Minibinder variants against a putative 3-methyladenine DNA glycosylase from Listeria

The site on this putative Listeria 3-methyladenine DNA glycosylase mixes nonpolar and aromatic side chains with charged ones, spread over helices and loops. A binder has to cover the nonpolar surface without taking water away from charges that it cannot pair.

The target sequence: MEAMITKEFFESKTTIELARDILGMRLVHQTNEGLLSGLIVETEAYLGATDMAAHSFQNLRTKRTEVMFSSPGTIYMYQMHRQVLLNFITMPKGIPEAILIRAIEPDEQAKQQMTQNRHGKTGYELTNGPGKLTQALGLSMQDYGKTLFDSNIWLEEAKLPHLIEATNRIGVPNKGIATHYPLRFTVKGSPYISGQRKNSIRTGIWK

The starting binder, a helical protein of 77 residues: MPNYDIYKELLEQFQDKYGKLKAAYGGELPDEIISMLVESLNKIFSSFLFGNYKKSQSVARALIKFLEKLEIEKISE

The two are predicted to dock like this:
């Protein structure tokens, strides 16, 4: 069993560092149908009050964003376009910064159940998007407000990316300077990165 | 996290200067300015992630001054 990621790991890092450093970690959901899991290959950092692209820009505090003001490792789920999106809160209470999980590489032993959850989808589109991975993992709005440290959802150390790329976040046009922030982190060469065409897979994407 | 707080202050200044520069250009910046901005932001963020906070702050302050200069020059046309 791989080492579980602790509250202290989250507390010791900035949002930007966490978004980079959780690439290659295993995201796990323990369900009644079994363990569903995969390696994180794409994240985005959202810097809260100072970030025009964030839901919490200017410390906006609504029913939707309330959990963003919680402690590090709190799960913030929200629904967009009939999809549920997974975020982790990163900063101390009162500082509403978060990481969006955008794609995972599914663990082989979880693929059969994930295919059922995804209504028969297979291959890279099983989990190559933020709404796809949550459906595959069986995550829902019922997971809003759980924490990674005391629930049936957690992170484990697993693999280290050979190379990480930082690029612009997806879907944030017209957000002033924040549109240009290179706050999307990917495991270079992974075929599970969102928006990837089916191409030859690069060997050596993991150390 | 004092270096992160300084960093976020500089990002706020970027937002202000970018907005003013964009307004001076009628709401849309030339591709060459966008390219320089993206290159500088990549250096700023990369330096921060590798712990080179002094370099990150220096590049960020230089970018802020550059945006101010471009705005002044554009208004003077």
């Amino acid at each position: 069993m791989e080492a579980m990621i602790t509250k202290e790991f989250f507390e010791s890092k900035t949002t930007i560092e966490l978004a980079r450093d959780i690439l290659g970690m295993r995201l796990v959901h323990q369900t009644n149908e079994g363990l569903l899991s995969g390696l994180i290959v794409e994240t985005e950092a959202y810097l809260g009050a100072t970030d025009m692209a964030a839901h919490s820009f200017q410390n906006l505090r609504t029913k939707r964003t309330e959990v963003m003001f919680s402690s590090p490792g709190t799960i913030y789920m929200y629904q967009m376009h009939r999809q549920v999106l997974l975020n982790f809160i990163t900063m101390p209470k009162g500082i509403p910064e978060a990481i969006l999980i955008r794609a995972i590489e599914p663990d082989e032993q979880a693929k059969q159940q994930m295919t059922q959850n995804r209504h028969g989808k297979t291959g890279y589109e099983l989990t190559n998007g933020p709404g796809k991975l949550t459906q595959a993992l069986g995550l829902s709005m019922q997971d809003y407000g759980k924490t990674l440290f005391d629930s049936n959802i957690w992170l484990e150390e697993a693999k280290l990316p050979h190379l990480i790329e930082a690029t612009n976040r997806i879907g944030v046009p017209n957000k002033g300077i924040a549109t240009h922030y290179p706050l999307r982190f990917t495991v270079k060469g992974s075929p599970y990165i969102s928006g990837q065409r089916k191409n030859s897979i690069r060997t050596g994407i993991w150390k | 996290m004092p270096n992160y707080d300084i960093y976020k202050e500089l990002l706020e200044q970027f937002q202000d200067k970018y907005g003013k520069l964009k307004a001076a250009y009628g709401g849309e910046l030339p591709d060459e300015i966008i390219s320089m901005l993206v290159e500088s932001l990549n250096k700023i963020f990369s330096s921060f992630l590798f712990g080179n906070y002094k370099k990150s702050q220096s590049v960020a302050r230089a970018l802020i001054k550059f945006l101010e200069k471009l705005e002044i020059e554009k208004i003077s046309e």

All structures and binding effects described here come from computation, with none measured. The starting binder meets the target through its N-terminus and first two helices. Each variant is made from the current lead, initially the starting binder, and compared with it. Mutations are always in the binder.

Variant 1. Asparagine goes in place of Lys8, which forms a salt bridge from helix 1 to target Glu97, and valine in place of Ile34, which grazes target His180 from helix 2. Following these mutations, the binder is predicted to bind far less tightly. No reliable bound arrangement emerges. Loss of the charge pair is a plausible cause, though the two mutations are not separated.

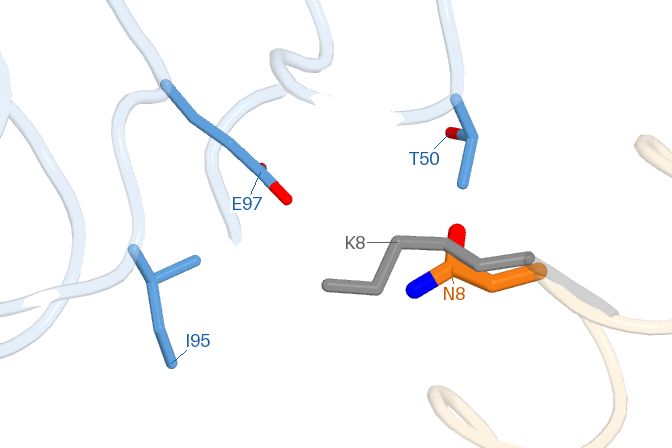
Asparagine in place of Lys8, laid onto the earlier design's pose near target Thr50, Ile95 and Glu97, with the old side chain gray, the new one orange and target residues blue. These views use one predicted model apiece and draw its polar contacts as dashes; the text follows the consensus of the predictions, so the two can differ.

Variant 2. Serine goes in place of Met1, which rests on target Lys13 and Thr14, and leucine in place of Tyr18, which covers target Gly176 and Ile177 from helix 1. The computed call is far worse. The binder cannot be placed with confidence. Both mutations shrink a contacting side chain, so lost packing at either position could be responsible.

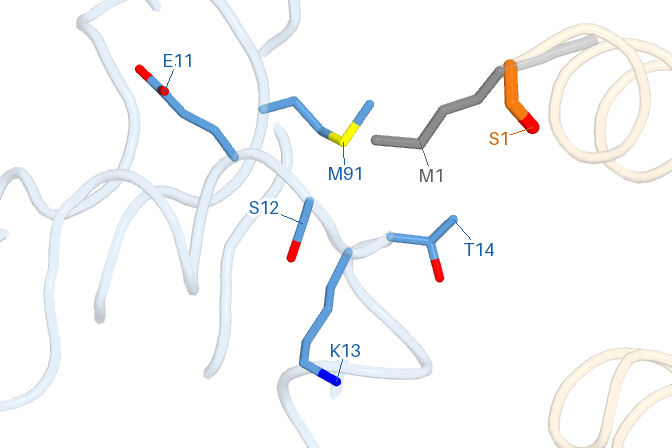
Serine in place of Met1, laid onto the earlier design's pose beside target Glu11, Ser12, Lys13, Thr14 and Met91.

Variant 3. Isoleucine goes in place of Tyr18, over target Gly176 and Ile177, and histidine in place of Leu41, which lies in helix 2 against target Ile177, His180 and Tyr181. Against the current lead, this is predicted to be a much poorer binder. Again there is no dependable pose, perhaps because both mutations disturb the nonpolar cover around target Ile177.

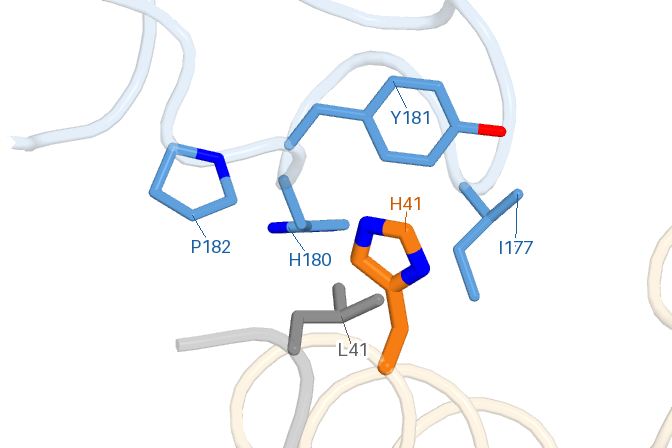
Histidine in place of Leu41, with target Ile177, His180, Tyr181 and Pro182.

Variant 4. Glutamate goes in place of Phe66, a helix 3 residue with no lasting target contact. Grafting it onto the current lead greatly loosens the modelled grip. The glutamate also stays clear of the target, while binder Tyr4 loses its packing against target Ile16. An indirect effect on the binder's helices is possible, but the contacts do not explain so large a loss.

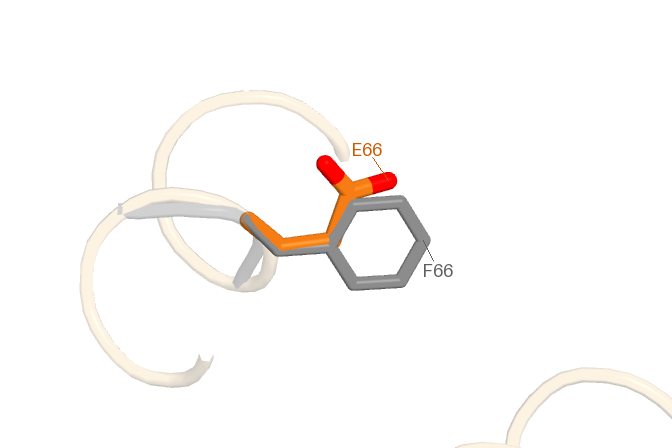
Glutamate in place of Phe66, with the old binder laid onto the new pose and no target residue near enough to draw.

Variant 5. Valine goes in place of Glu12, which brushes target Thr50 from helix 1, and aspartate in place of Phe50, a helix 2 residue off the interface. With these mutations, the binder is expected to bind more tightly, and it becomes the current lead. Val12 settles against target Thr50, binder Gln15 gains target Met52, and Asp50 makes no stable contact. Valine probably suits the threonine methyl group better than a carboxylate does, although the aspartate may also contribute.

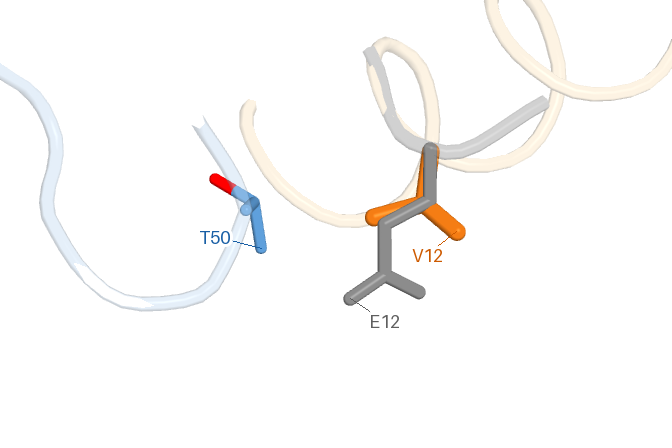
Valine in place of Glu12, beside target Thr50.

Variant 6. Asparagine goes in place of Leu41, which packs against target Ile177, His180 and Tyr181. The predicted verdict is far worse. Asn41 forms a hydrogen bond to the backbone of target His180 but gives up the leucine's packing. Binder Phe45 loses target Ile16 and binder Leu49 loses target Glu17, though binder Met1 gains target Met91. A hydrogen bond appears to be poor compensation for nonpolar bulk here.

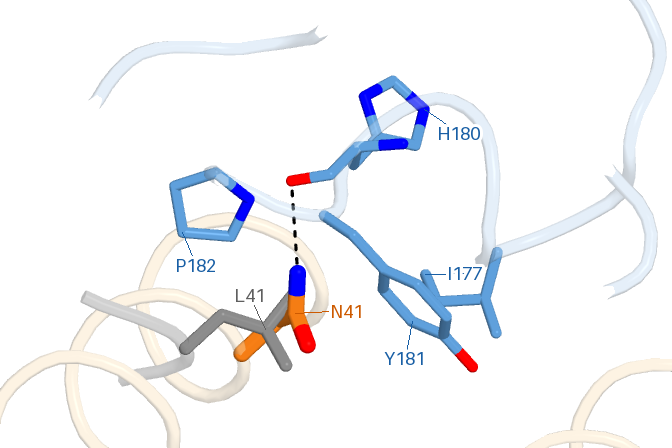
Asparagine in place of Leu41, with target Ile177, His180, Tyr181 and Pro182.

Variant 7. In helix 1, tryptophan goes in place of Gln15, which touches target Met52 and Ile177, and serine in place of Tyr18, over target Gly176 and Ile177. Relative to the current lead, the pair is predicted to give a poorer binder. Trp15 keeps the glutamine's partners and adds target Phe57, whereas Ser18 hardly reaches target Ile177. The missing tyrosine ring is the likelier cause, but the tryptophan cannot be cleared.

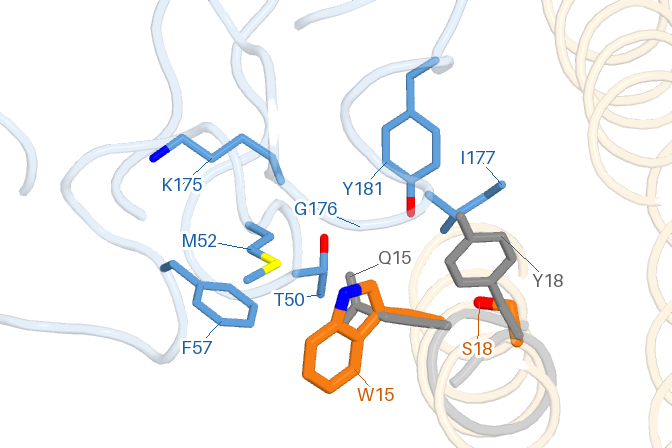
Tryptophan in place of Gln15 and serine in place of Tyr18, with target residues including Met52, Phe57, Gly176 and Ile177.

Variant 8. Leucine goes in place of Tyr7, a helix 1 residue that now only skims target Ile16. Adding it improves the predicted grip, and the variant becomes the current lead. Leu7 touches target Ile16 just as lightly, and binder Phe48 loses its contact with that residue, so the contacts do not explain the gain. Leucine's greater preference for helices may help.

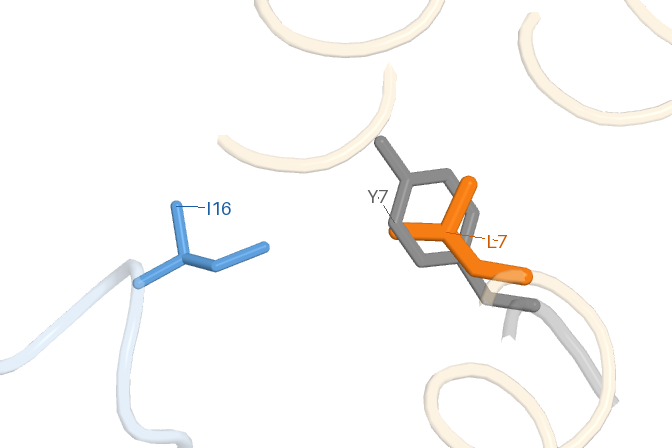
Leucine in place of Tyr7, beside target Ile16.

Variant 9. Asparagine goes in place of Tyr4, and glutamate in place of Leu49. From helix 1, Tyr4 lies against target Thr14, Ile16, Met91 and Glu97, with a hydrogen bond to the last. From helix 2, Leu49 meets target Ile16, Glu17, Arg20 and Phe185, with a backbone hydrogen bond to the arginine. After both mutations, binding is predicted to be far weaker. Asn4 retains only target Thr14. Glu49 forms a salt bridge with target Arg20 but loses target Glu17 and the backbone bond, and binder Tyr18 lets go of target His180. The new charge pair apparently cannot repay these losses.

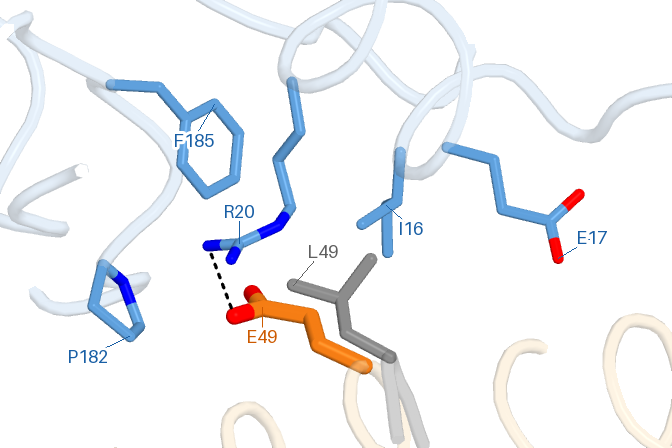
Glutamate in place of Leu49, with target Ile16, Glu17, Arg20, Pro182 and Phe185.

Variant 10. Glutamate again goes in place of Phe66, still off the interface, now in a binder carrying Leu7, Val12 and Asp50. The computed call is about the same. Glu66 makes no stable contact, binder Leu37 gains target Ile177, and binder Tyr18 loses its hydrogen bond to target His180. The contrast with variant 4 suggests that this mutation's cost depends on the surrounding sequence.

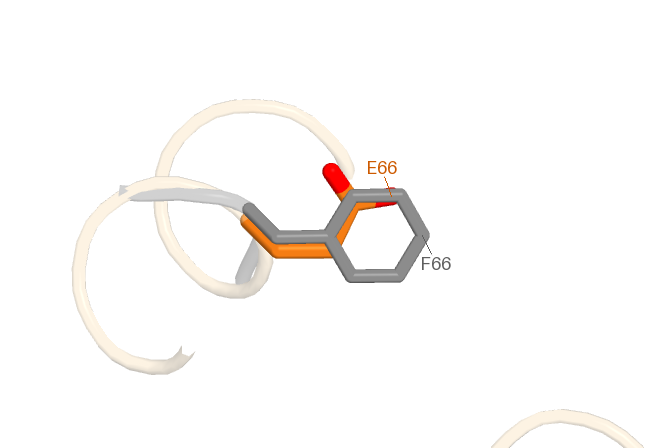
Glutamate in place of Phe66, with no target residue near enough to draw.

Variant 11. Lysine goes in place of Tyr4, which spans target Thr14, Ile16 and Met91 and hydrogen-bonds to target Glu97. Against the current lead, this is predicted to leave a poorer binder. Lys4 keeps target Thr14 and forms a salt bridge with target Glu17, but the tyrosine's other contacts vanish, and binder Met1 loses target Lys13. This lone mutation suggests that the ring and hydroxyl are worth more than a charge pair.

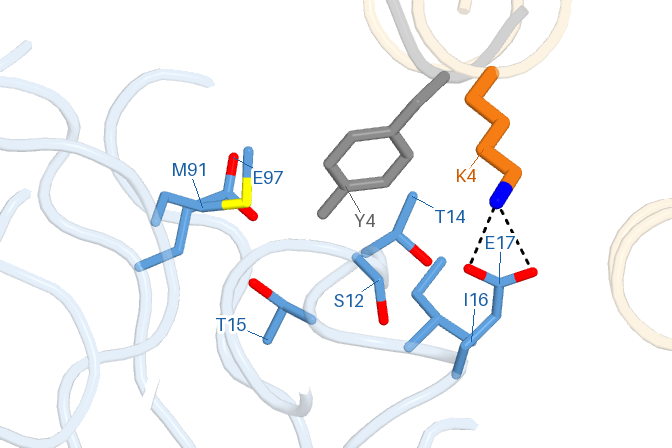
Lysine in place of Tyr4, with target residues including Thr14, Ile16, Glu17, Met91 and Glu97.

Variant 12. Tryptophan goes in place of Tyr18, which now covers target Gly176, Ile177 and His180 and hydrogen-bonds to the histidine. Isoleucine goes in place of Val38, which grazes that histidine from helix 2. Grafting both onto the current lead leaves the modelled grip essentially unchanged. Trp18 keeps the packing without the hydrogen bond, and Ile38 closes on target His180 as binder Ile34 leaves it. An aromatic face at position 18 may matter more than the hydroxyl.

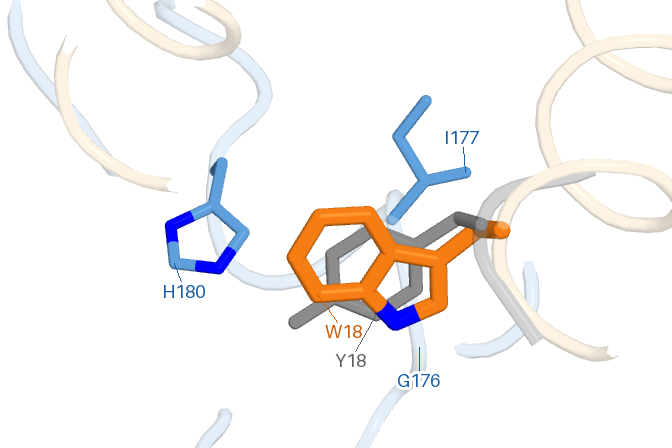
Tryptophan in place of Tyr18, with target Gly176, Ile177 and His180.

Variant 13. Aspartate goes in place of Ser35 and asparagine in place of Ser47, both helix 2 positions without a regular target partner. Following these mutations, the binder is expected to bind about as tightly as the current lead. Neither new residue engages the target, which probably explains the tolerance. Binder Gln15 gains packing with target Ile177 and a hydrogen bond to its backbone, to no evident benefit.

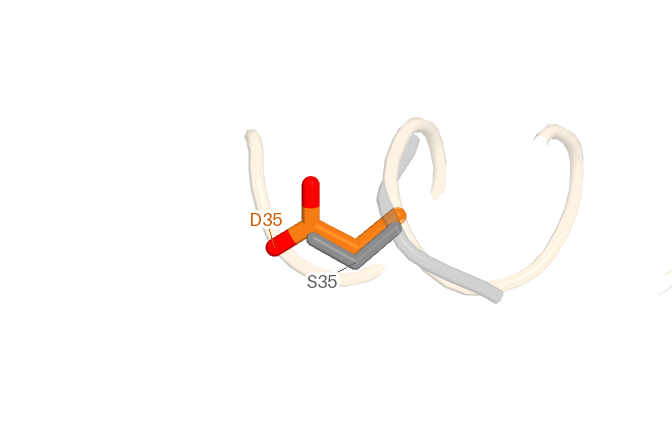
Aspartate in place of Ser35, with no target residue near enough to draw.

Variant 14. Phenylalanine goes in place of Met1, now against target Lys13, Thr14 and Met91, and histidine in place of Gln15, against target Met52 and Phe57. The prediction is no real difference. Phe1 adds target Ser12, while His15 keeps only target Phe57. Binder Phe48 loses target Thr14, and binder Tyr18 its hydrogen bond, so small gains and losses may cancel.

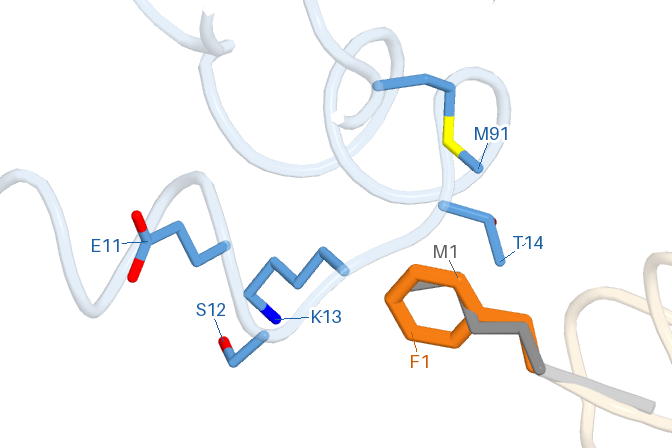
Phenylalanine in place of Met1, with target Glu11, Ser12, Lys13, Thr14 and Met91.

Variant 15. Leucine goes in place of Phe14, which leans on target Ile177 from helix 1, and isoleucine in place of Leu37, a helix 2 residue with no consistent contact. The pair is predicted to make a better binder, which becomes the current lead. Leu14 only brushes target Ile177, and Ile37 now packs against it. Shifting this contact between helices may give a better fit, but neither mutation can be credited alone.

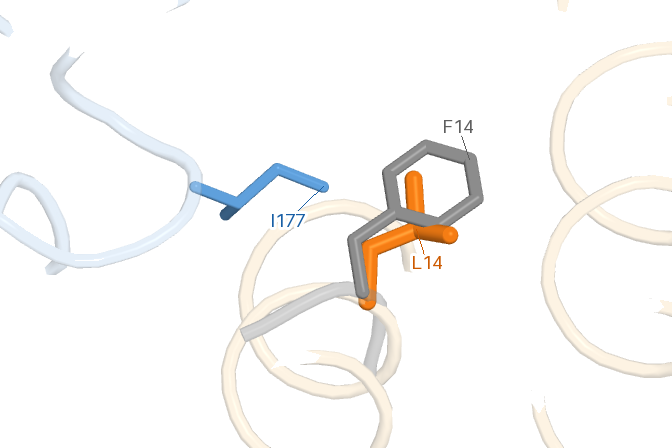
Leucine in place of Phe14, beside target Ile177.

Variant 16. Glutamine goes in place of Tyr4, still against target Thr14, Ile16, Met91 and Glu97, and isoleucine in place of Gln15, which touches target Phe57. Adding them to the current lead loosens the predicted grip. Gln4 holds only target Thr14, Ile15 moves to target Met52, and binder Met1 loses target Met91. As in variant 11, removing the tyrosine is the probable cost.

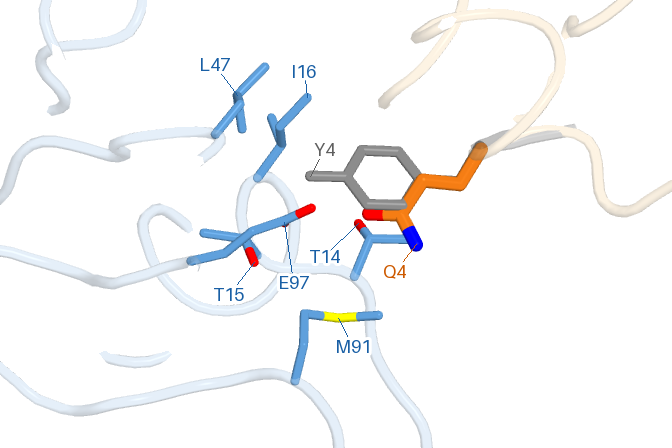
Glutamine in place of Tyr4, with target residues including Thr14, Ile16, Met91 and Glu97.

Variant 17. In helix 1, asparagine goes in place of Leu11, which rests on target Tyr181, and glutamate in place of Asp16, which has no stable partner. With these mutations, predicted binding stays about level with the current lead. Asn11 still meets target Tyr181, and Glu16 remains off the interface. This contact seems less dependent on a nonpolar side chain than that at position 41.

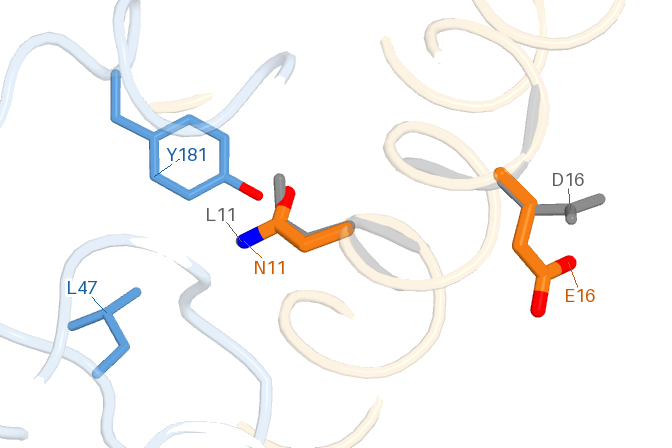
Asparagine in place of Leu11 and glutamate in place of Asp16, with target Leu47 and Tyr181.

Variant 18. Histidine goes in place of Gln15, against target Phe57, and alanine in place of Ile34, against target His180. The computed call is little difference. His15 shifts to target Met52, Ala34 loses touch with the target, and binder Phe48 gains target Ile16. Other binder residues around target His180 probably make the isoleucine dispensable.

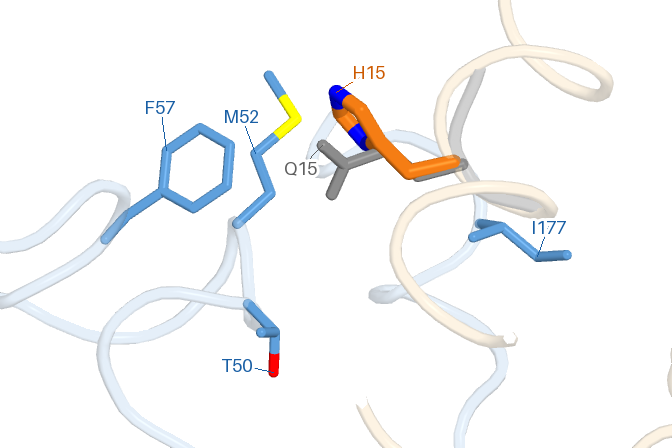
Histidine in place of Gln15, with target Thr50, Met52, Phe57 and Ile177.

The best design overall is variant 15, which carries Leu7, Val12, Leu14, Ile37 and Asp50. It is predicted to bind far better than the start, with a confidently modelled interface.

Its sequence: MPNYDILKELLVQLQDKYGKLKAAYGGELPDEIISMIVESLNKIFSSFLDGNYKKSQSVARALIKFLEKLEIEKISE

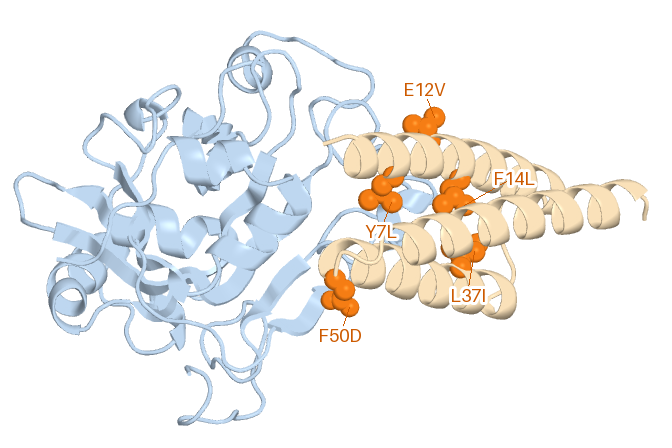
The whole final complex, with the target pale blue, the binder pale orange and side chains that differ from the start as orange spheres.

The predictions favor nonpolar and aromatic cover of two target patches, one around Thr14 and Ile16 and the other around Ile177, His180 and Tyr181. The clearest preferences, each backed by a single mutation, are binder Tyr4 on the first patch, hydrogen-bonded to target Glu97, and binder Leu41 on the second. Paired mutations also point to an aromatic ring at position 18 and a lysine at position 8 opposite target Glu97. Binder Phe45 and Leu49 make broad nonpolar contacts, though neither is tested alone.

Around this core, the predictions favor leucine at position 7, Val12 together with Asp50, and Leu14 together with Ile37. Binder positions 1, 11, 15, 34 and 38 accept some variation. The changes to avoid are trading the packing at positions 4 and 41 for a new salt bridge or hydrogen bond, and removing the ring at position 18. A charge at position 66 calls for caution, since it is predicted to be tolerated in one background and very costly in another.